The target was the BTB domain of mouse KCTD16.

Target sequence: EVIELNVGGQVYFTRHSTLISIPHSLLWKMFSPKRDTANDLAKDSKGRFFIDRDGFLFRYILDYLRDRQVVLPD

Starting antibody Fv, with each chain numbered sequentially: VH: EVQLVESGGGLVQPGGSLRLSCAASGFTVSDYEIHWVRQAPGKGLEWVAYIDIGFGDIYYADSVKGRFTISADTSKNTAYLQMNSLRAEDTAVYYCARLGDYVLFGIPLGPAFDYWGQGTLVTVSS VL: DIQMTQSPSSLSASVGDRVTITCRASQSVSYSLAWYQQKPGKAPKLLIYSASSLQSGVPSRFSGSRSGTDFTLTISSLQPEDFATYYCQQAYSDPFTFGQGTKVEIK

A model of the two together, with the target as the first chain:
């Protein structure tokens, strides 16, 4: 599932699984599927989830989360 | 400066009750998860419970479910652990700890217990 | 529940030695693993978070690594202040669980 984000005016598209990839993190709490917190989150005028942070630096956060999504041996 | 101070420990008989407090300073308790971790004499660390008052999350270890209740009072910036039906195996030093996060560009990532209180001893003995 | 198995339970070492402590998770915890140091009568102190990230104020002789469900804490050159008990802890799944601890003693 792809999520649209507006981070300080910069638009990002990312997978939901990326946002929730670190349990107990703020992003995990904001976007957890077991909570209706997604409906309580701020949205911009186009309905994108709004995060009041430096939008240009947010790309590094997404890259960090993506690098942590590795397939572990079972 | 971030501090956590536990209080309320003491000697209690089996079946008794005790209320522990975790007074926080240097941060707002509703912005973080507050956890209780205990350590029996000479033993390792055992996680007990947490509360995230901001998101409304509470979770208990199976060994304490139904007997312990975690809560927080934001006006006093304090978390509490109400311990009922105490047993000898509950004897331990009880720590409260903040689940800190690594902040990367203002977004918390990488939760870990970054600040701990000094602990308060609970002894359950007949 | 995810079980964390530390090895060894204790070790003796001399100042200057390289010390390696391992921790194995019973199932995936991704990178959500922390290492703590505890001295007698004191609260634990965070050393490593997210498997390999060094907490602020912790000497660079401490490092952490991950290979699948196997995690390693390394002290590159043991100092007198490093004689303590070390715990790993997963923060991936409720309930959080700790390894049983590794006591590092002076030889």
């Amino acid at each position: 599932e792809v999520i649209e984000l507006n981070v300080g005016g910069q638009v990002y598209f990312t997978r939901h699984s990326t946002l929730i990839s670190i349990p107990h993190s703020l992003l995990w709490k904001m976007f957890s599927p077991k909570r209706d917190t997604a409906n309580d989150l701020a949205k911009d005028s186009k309905g994108r989830f709004f995060i009041d942070r430096d939008g240009f630096l947010f790309r590094y956060i997404l890259d960090y989360l993506r690098d942590r999504q590795v397939v572990l041996p079972d | 400066e971030v501090q956590l101070v536990e209080s309320g420990g003491g000697l209690v008989q089996p079946g008794g009750s005790l209320r522990l407090s975790c007074a926080a300073s240097g941060f707002t308790v509703s912005d973080y998860e507050i956890h209780w971790v205990r350590q029996a004499p000479g033993k390792g660390l055992e996680w007990v419970a947490y509360i995230d008052i901001g998101f409304g999350d509470i979770y208990y270890a199976d060994s304490v479910k139904g007997r312990f209740t975690i809560s927080a009072d934001t006006s006093k910036n304090t978390a509490y652990l109400q311990m009922n039906s105490l047993r000898a195996e509950d004897t331990a030093v009880y720590y409260c700890a903040r689940l800190g996060d690594y902040v990367l560009f203002g977004i918390p990532l990488g939760p870990a217990f970054d600040y701990w209180g000094q602990g308060t001893l609970v002894t359950v003995s007949s | 529940d995810i079980q964390m198995t530390q090895s060894p339970s204790s070790l003796s070492a001399s100042v200057g030695d390289r010390v390696t402590i391992t921790c194995r998770a019973s199932q995936s915890v991704s990178y959500s693993l922390a290492w703590y140091q505890q001295k007698p009568g004191k609260a634990p102190k965070l050393l490593i978070y997210s498997a390999s990230s060094l907490q602020s104020g912790v000497p660079s002789r401490f490092s952490g690594s991950r290979s699948g469900t196997d995690f390693t804490l390394t002290i590159s050159s043991l100092q007198p202040e490093d004689f303590a008990t070390y715990y790993c802890q997963q923060a991936y799944s409720d309930p959080f669980t700790f390894g049983q601890g590794t006591k590092v003693e002076i030889k």

All structures and binding effects described here were computed, and none is an experimental finding.

The first design replaced G with D at heavy position 110, where glycine had only grazed target I22. Predicted binding was stronger than for the starting antibody, and this design became the incumbent. The aspartate lay against target Y64, hydrogen-bonded to it and formed a salt bridge with target R68, which also gained a hydrogen bond from light S50. These polar contacts probably explained the gain.

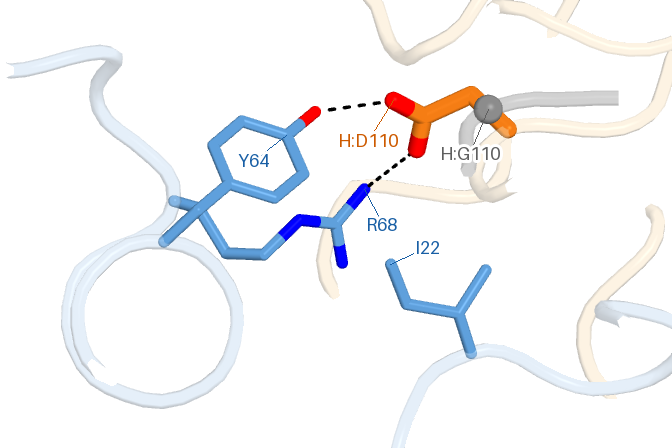
G to D at heavy position 110, with the old residue gray, the new one orange, and target I22, Y64 and R68 blue. Only one of the repeated predictions is pictured each time, with dashes for its possible hydrogen bonds; the text follows the consensus of the predictions, so the two can differ.

Next came Y to L at light position 31, whose ring had rested on target R68. This variant was modelled as a weaker binder than the incumbent and was dropped. Leucine still met R68 and also reached target L72, so the contacts did not explain the loss.

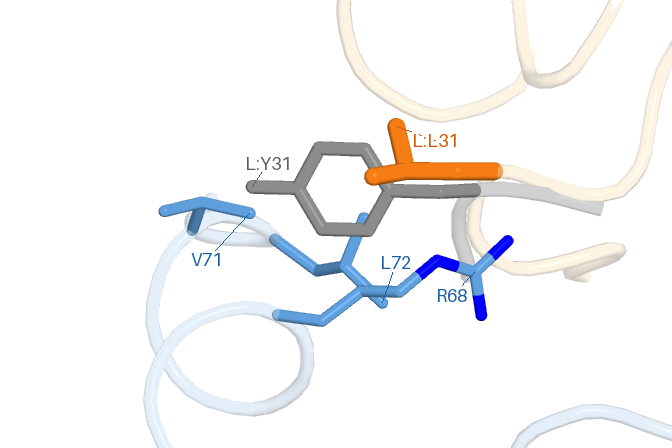
Y to L at light position 31, with target R68, V71 and L72.

The third design combined S to N at light position 30, which had brushed target R68, with F to V at light position 96, which had packed against target H24. Binding was predicted to weaken, and neither was kept. Asparagine only skimmed target S21 and R68, while valine lost H24. Although heavy P111 gained target S25, the missing ring may have mattered more.

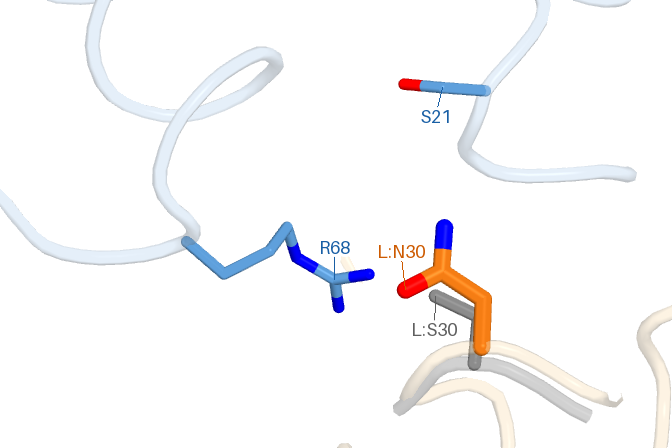
S to N at light position 30, with target S21 and R68.

L to V at heavy position 104 altered a residue touching target I61 and Y64. The antibody was expected to be a looser partner, so leucine stayed. Valine made no lasting contact, probably being too short to reach this hydrophobic surface, and the bond from light S50 to target R68 disappeared.

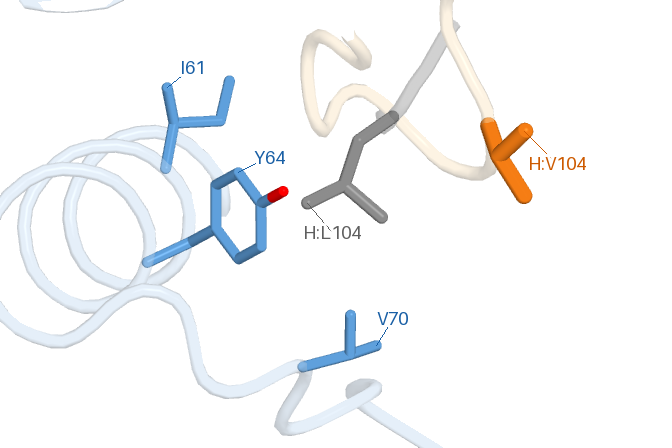
L to V at heavy position 104, with target I61, Y64 and V70.

D to F at heavy position 101 changed a residue with no stable target contact. This design was predicted to bind more tightly and became the incumbent. Phenylalanine only grazed target H24 and S25, but heavy Y102 now met target Y64 and V70, and heavy D110 met target I22. The benefit may have come indirectly, through a better-seated loop.

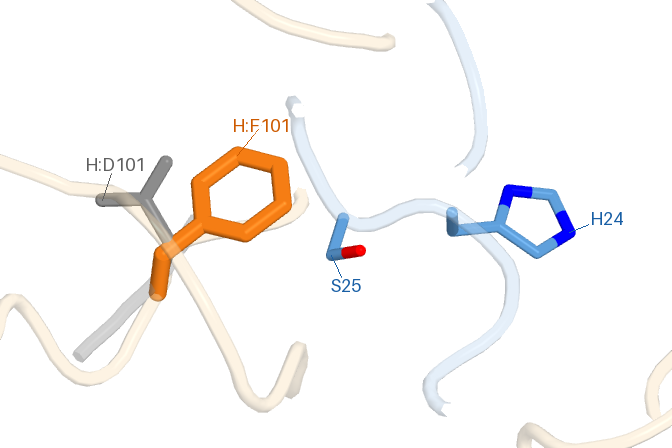
D to F at heavy position 101, with target H24 and S25.

G to E at heavy position 106 was paired with P to I at heavy position 108. The glycine backbone had hydrogen-bonded to target R53, while proline had rested on target L26 and bonded to it backbone to backbone. Computed affinity fell sharply, and the pair was discarded. Both hydrogen bonds gave way to glancing contacts, and heavy Y102 lost its packing, suggesting a distorted loop.

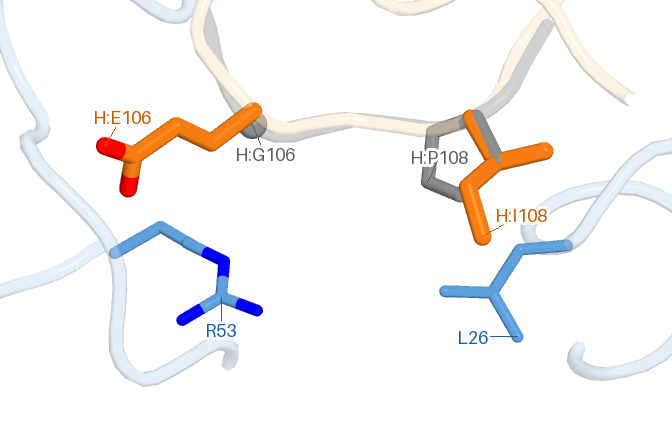
G to E at heavy position 106 and P to I at 108, with target L26 and R53.

Another pairing made I to F at heavy position 107, which had touched target L27, R53 and I61, and P to R at heavy position 108, the partner of target L26. Predicted binding exceeded the incumbent's, and both were carried forward. Phenylalanine kept the old contacts and added target L26, I51 and F58, while arginine retained only the backbone bond. Fuller hydrophobic packing was the likely reason, though neither replacement was tested alone.

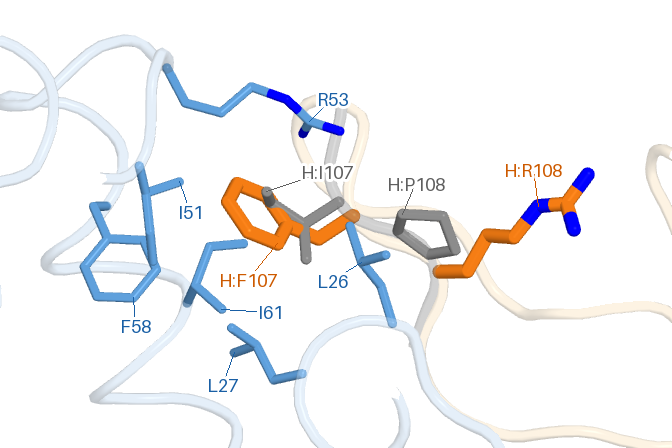
I to F at heavy position 107 and P to R at 108, with target L26, L27, I51, R53, F58 and I61.

The eighth design made F to E at heavy positions 105 and 107. The first ring had covered target L57, Y60, I61 and L72, and the second the patch just described. The variant was modelled as a far weaker binder and was rejected. The glutamates made new hydrogen bonds, and heavy E107 formed a salt bridge with target R53, but these probably could not repay the cost of burying charge among hydrophobic residues.

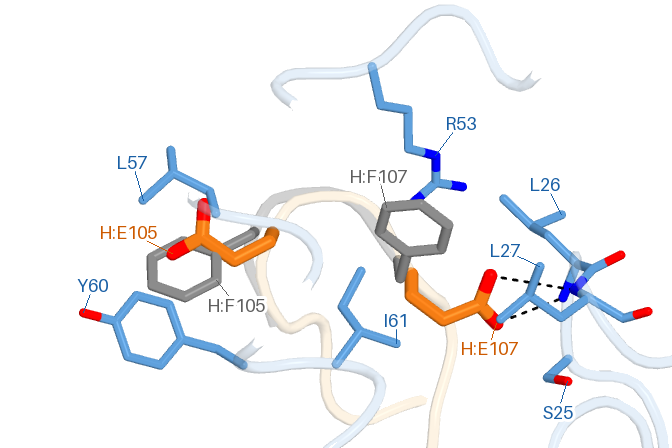
F to E at heavy positions 105 and 107, with target L26, L27, R53, L57, Y60 and I61.

Four heavy-chain replacements followed: F to N at position 55, D to E at 57, F to L at 107 and L to I at 109. The first two sites had engaged target K29 and R35, the third the patch around target F58, and the fourth target I22 and Y64. Binding was expected to weaken greatly, so the incumbent stood. Asparagine scarcely touched the target, glutamate lost the K29 salt bridge, leucine covered less of the patch, and isoleucine lost I22. These losses plausibly added up.

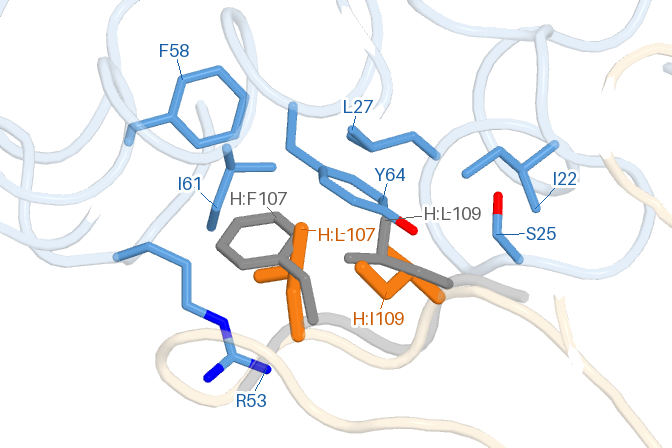
F to L at heavy position 107 and L to I at 109, with target I22, L27, R53, F58, I61 and Y64.

Another heavy-chain set comprised E to L at position 33, Y to F at 50, D to N at 57 and G to S at 106. Heavy E33 and Y50 had contacted target H24, both acids had paired with target K29, heavy D57 also with target R35, and glycine had grazed target R53. The predicted result was a much looser partner, which was discarded. No reliable binding geometry emerged, so lost charge pairing remained only a possible cause.

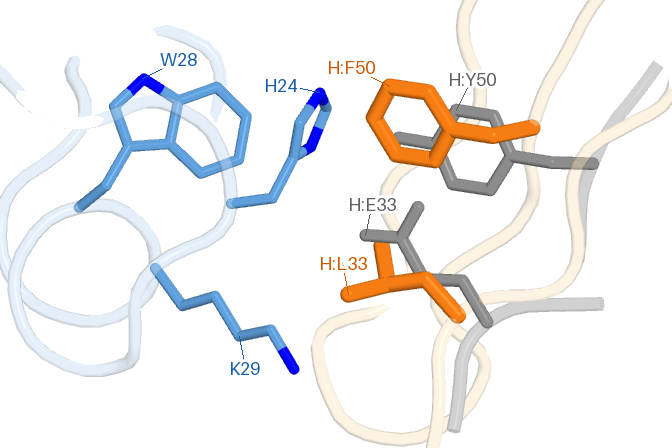
E to L at heavy position 33 and Y to F at 50, with target H24, W28 and K29.

The eleventh design made E to R at heavy position 33, L to W at heavy 104, Y to R at light 92 and D to T at light 94. The acids had hydrogen-bonded to target H24, with heavy E33 also pairing with target K29; leucine had touched target I61, and tyrosine target P23. The antibody was predicted to bind far less tightly and was set aside. Its placement was too uncertain to assign contacts, though arginine near K29 might have been repelled.

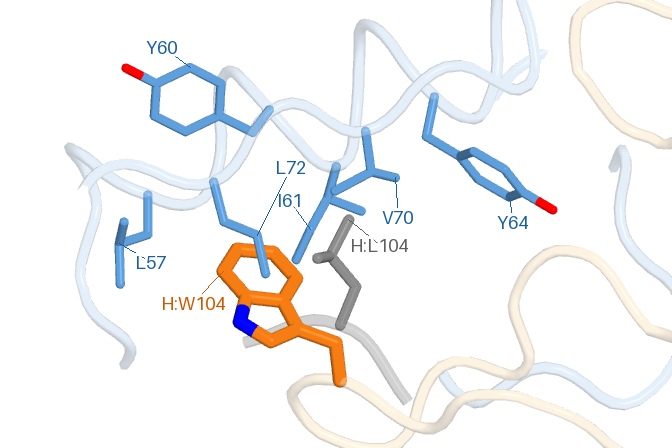
L to W at heavy position 104, with target L57, Y60, I61, Y64, V70 and L72.

F to I at heavy position 107, on the hydrophobic patch, accompanied D to Y at light position 94, a hydrogen-bond partner of target H24. Computed affinity dropped steeply, and neither was retained. Tyrosine still bonded to H24, but isoleucine lacked the contacts with target L26, L27 and I51. Reduced packing, the lost negative charge or both could have been responsible.

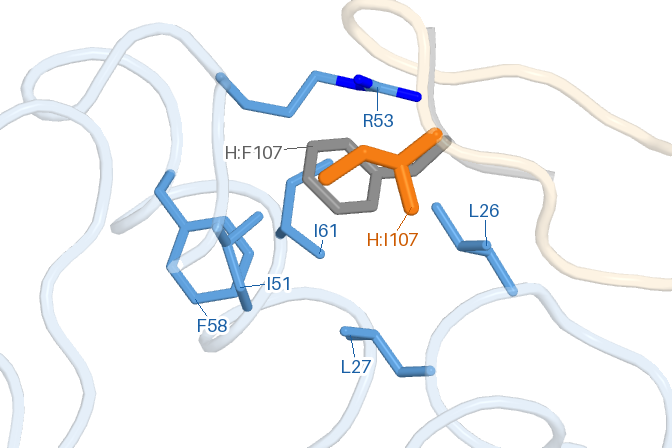
F to I at heavy position 107, with target L26, L27, I51, R53, F58 and I61.

The next design made F to W at heavy position 55, Y to F at heavy 102, F to L at heavy 113 and A to S at light 91. Heavy F55 had touched target K29 and R35, and heavy Y102 target Y64; heavy F113 had made no lasting contact, and light A91 had skimmed target P23 and H24. Predicted binding strength rose, making this the incumbent. Tryptophan added target M30 while losing a backbone bond to R35, and heavy F102 added target V70. Contacts at the other two sites were unchanged. Broader packing may have helped, but no single replacement could be credited.

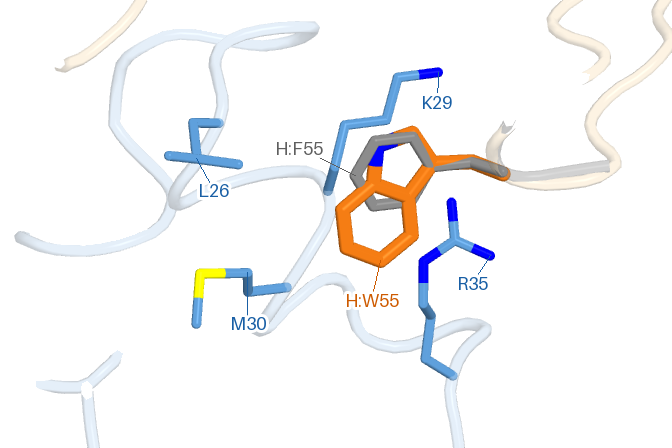
F to W at heavy position 55, with target L26, K29, M30 and R35.

Y to D at light position 31 revisited the ring lying against target R68. The variant was modelled as about equally effective, and tyrosine stayed. Aspartate hardly reached R68, but light S30 and S50 gained hydrogen bonds to it, perhaps providing compensation that the earlier leucine had not.

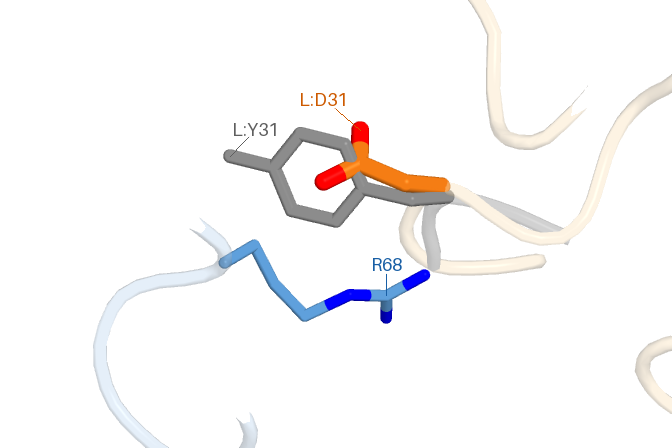
Y to D at light position 31, with target R68.

F to I at heavy position 101, by now resting on target H24, was combined with S to K at light position 91, on the fringe of target P23 and H24. Binding was predicted to weaken markedly, and both were dropped. Isoleucine lost H24, while lysine remained marginal. The lost ring or a poorly accommodated charge may have contributed, though the contacts hardly explained so large an effect.

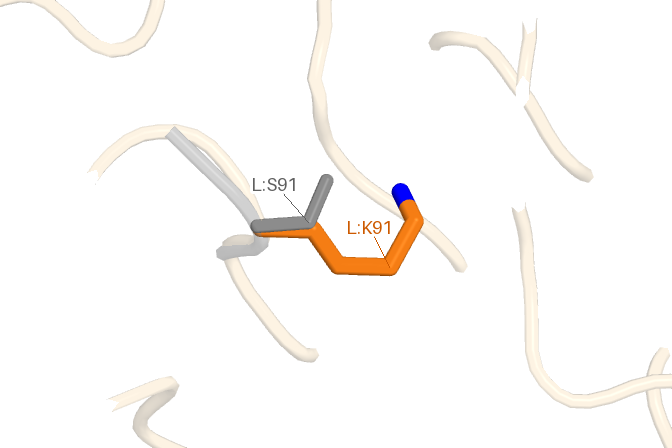
S to K at light position 91, with no target residue near enough to be drawn.

D to P at heavy position 110, which had hydrogen-bonded to target Y64, came with F to W at light position 96, which had touched target H24. A far looser partner was predicted, so the incumbent remained. Tryptophan kept H24, but proline merely brushed target I22. Its side chain could not form the Y64 bond, and its rigidity may also have strained the loop.

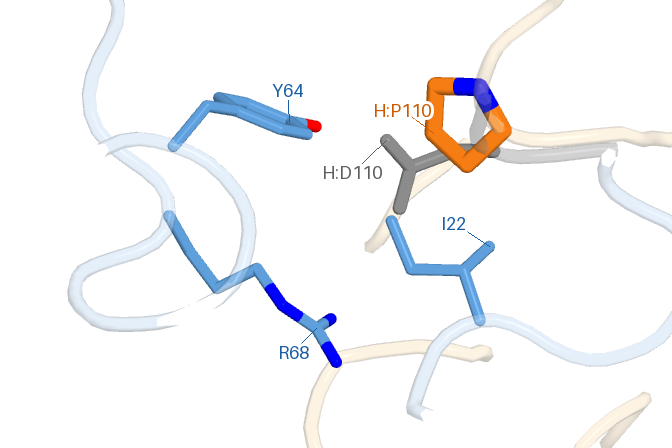
D to P at heavy position 110, with target I22, Y64 and R68.

G to Y at heavy position 106 changed the residue whose backbone bonded to target R53. Computed affinity was lower, and glycine stayed. Tyrosine leaned on R53 without the hydrogen bond, suggesting that the loop relied on a backbone shape most accessible to glycine.

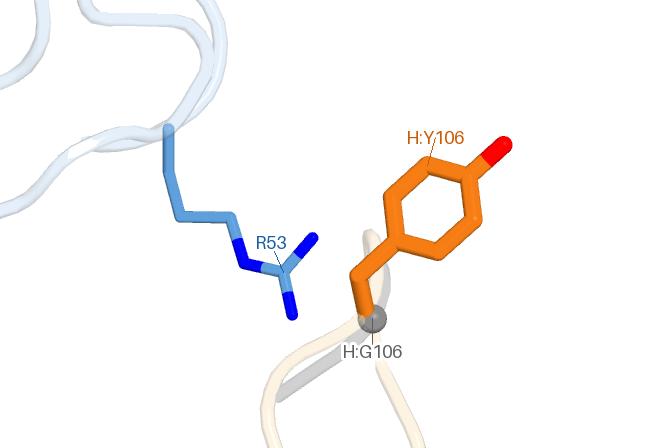
G to Y at heavy position 106, with target R53.

The best design overall was the thirteenth, predicted to bind far more strongly than the starting antibody, with a confidently modelled interface. Its replacements gave heavy W55, F101, F102, F107, R108, D110 and L113, and light S91.

Final sequence: VH: EVQLVESGGGLVQPGGSLRLSCAASGFTVSDYEIHWVRQAPGKGLEWVAYIDIGWGDIYYADSVKGRFTISADTSKNTAYLQMNSLRAEDTAVYYCARLGFFVLFGFRLDPALDYWGQGTLVTVSS VL: DIQMTQSPSSLSASVGDRVTITCRASQSVSYSLAWYQQKPGKAPKLLIYSASSLQSGVPSRFSGSRSGTDFTLTISSLQPEDFATYYCQQSYSDPFTFGQGTKVEIK

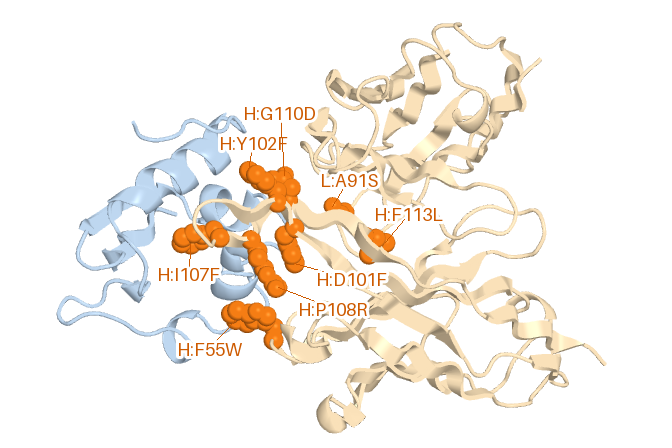
The final complex, with the target pale blue, the antibody pale orange and side chains that differ from the start as orange spheres.

The predictions favored a largely hydrophobic third heavy-chain loop, with aromatic rings at positions 102, 105 and 107 and leucines at 104 and 109 covering the surface around target L27, F58, I61 and Y64. They also favored glycine at heavy 106, a backbone bond from heavy 108 to target L26, aspartate at heavy 110 beside target Y64, and phenylalanine over aspartate at heavy 101. Target H24 was held by heavy Y50 and light F96, with hydrogen bonds from heavy E33 and light D94. Target K29 and R35 were met by heavy W55 and the acids at heavy 33, 52 and 57.

The predictions disfavored charge on the hydrophobic patch, smaller side chains at its packing positions, removal of the acids facing target H24 and K29, and replacements that broke the loop's hydrogen bonds. Many of these preferences came from combined replacements, so the firmest were those tested alone, at heavy positions 101, 104, 106 and 110.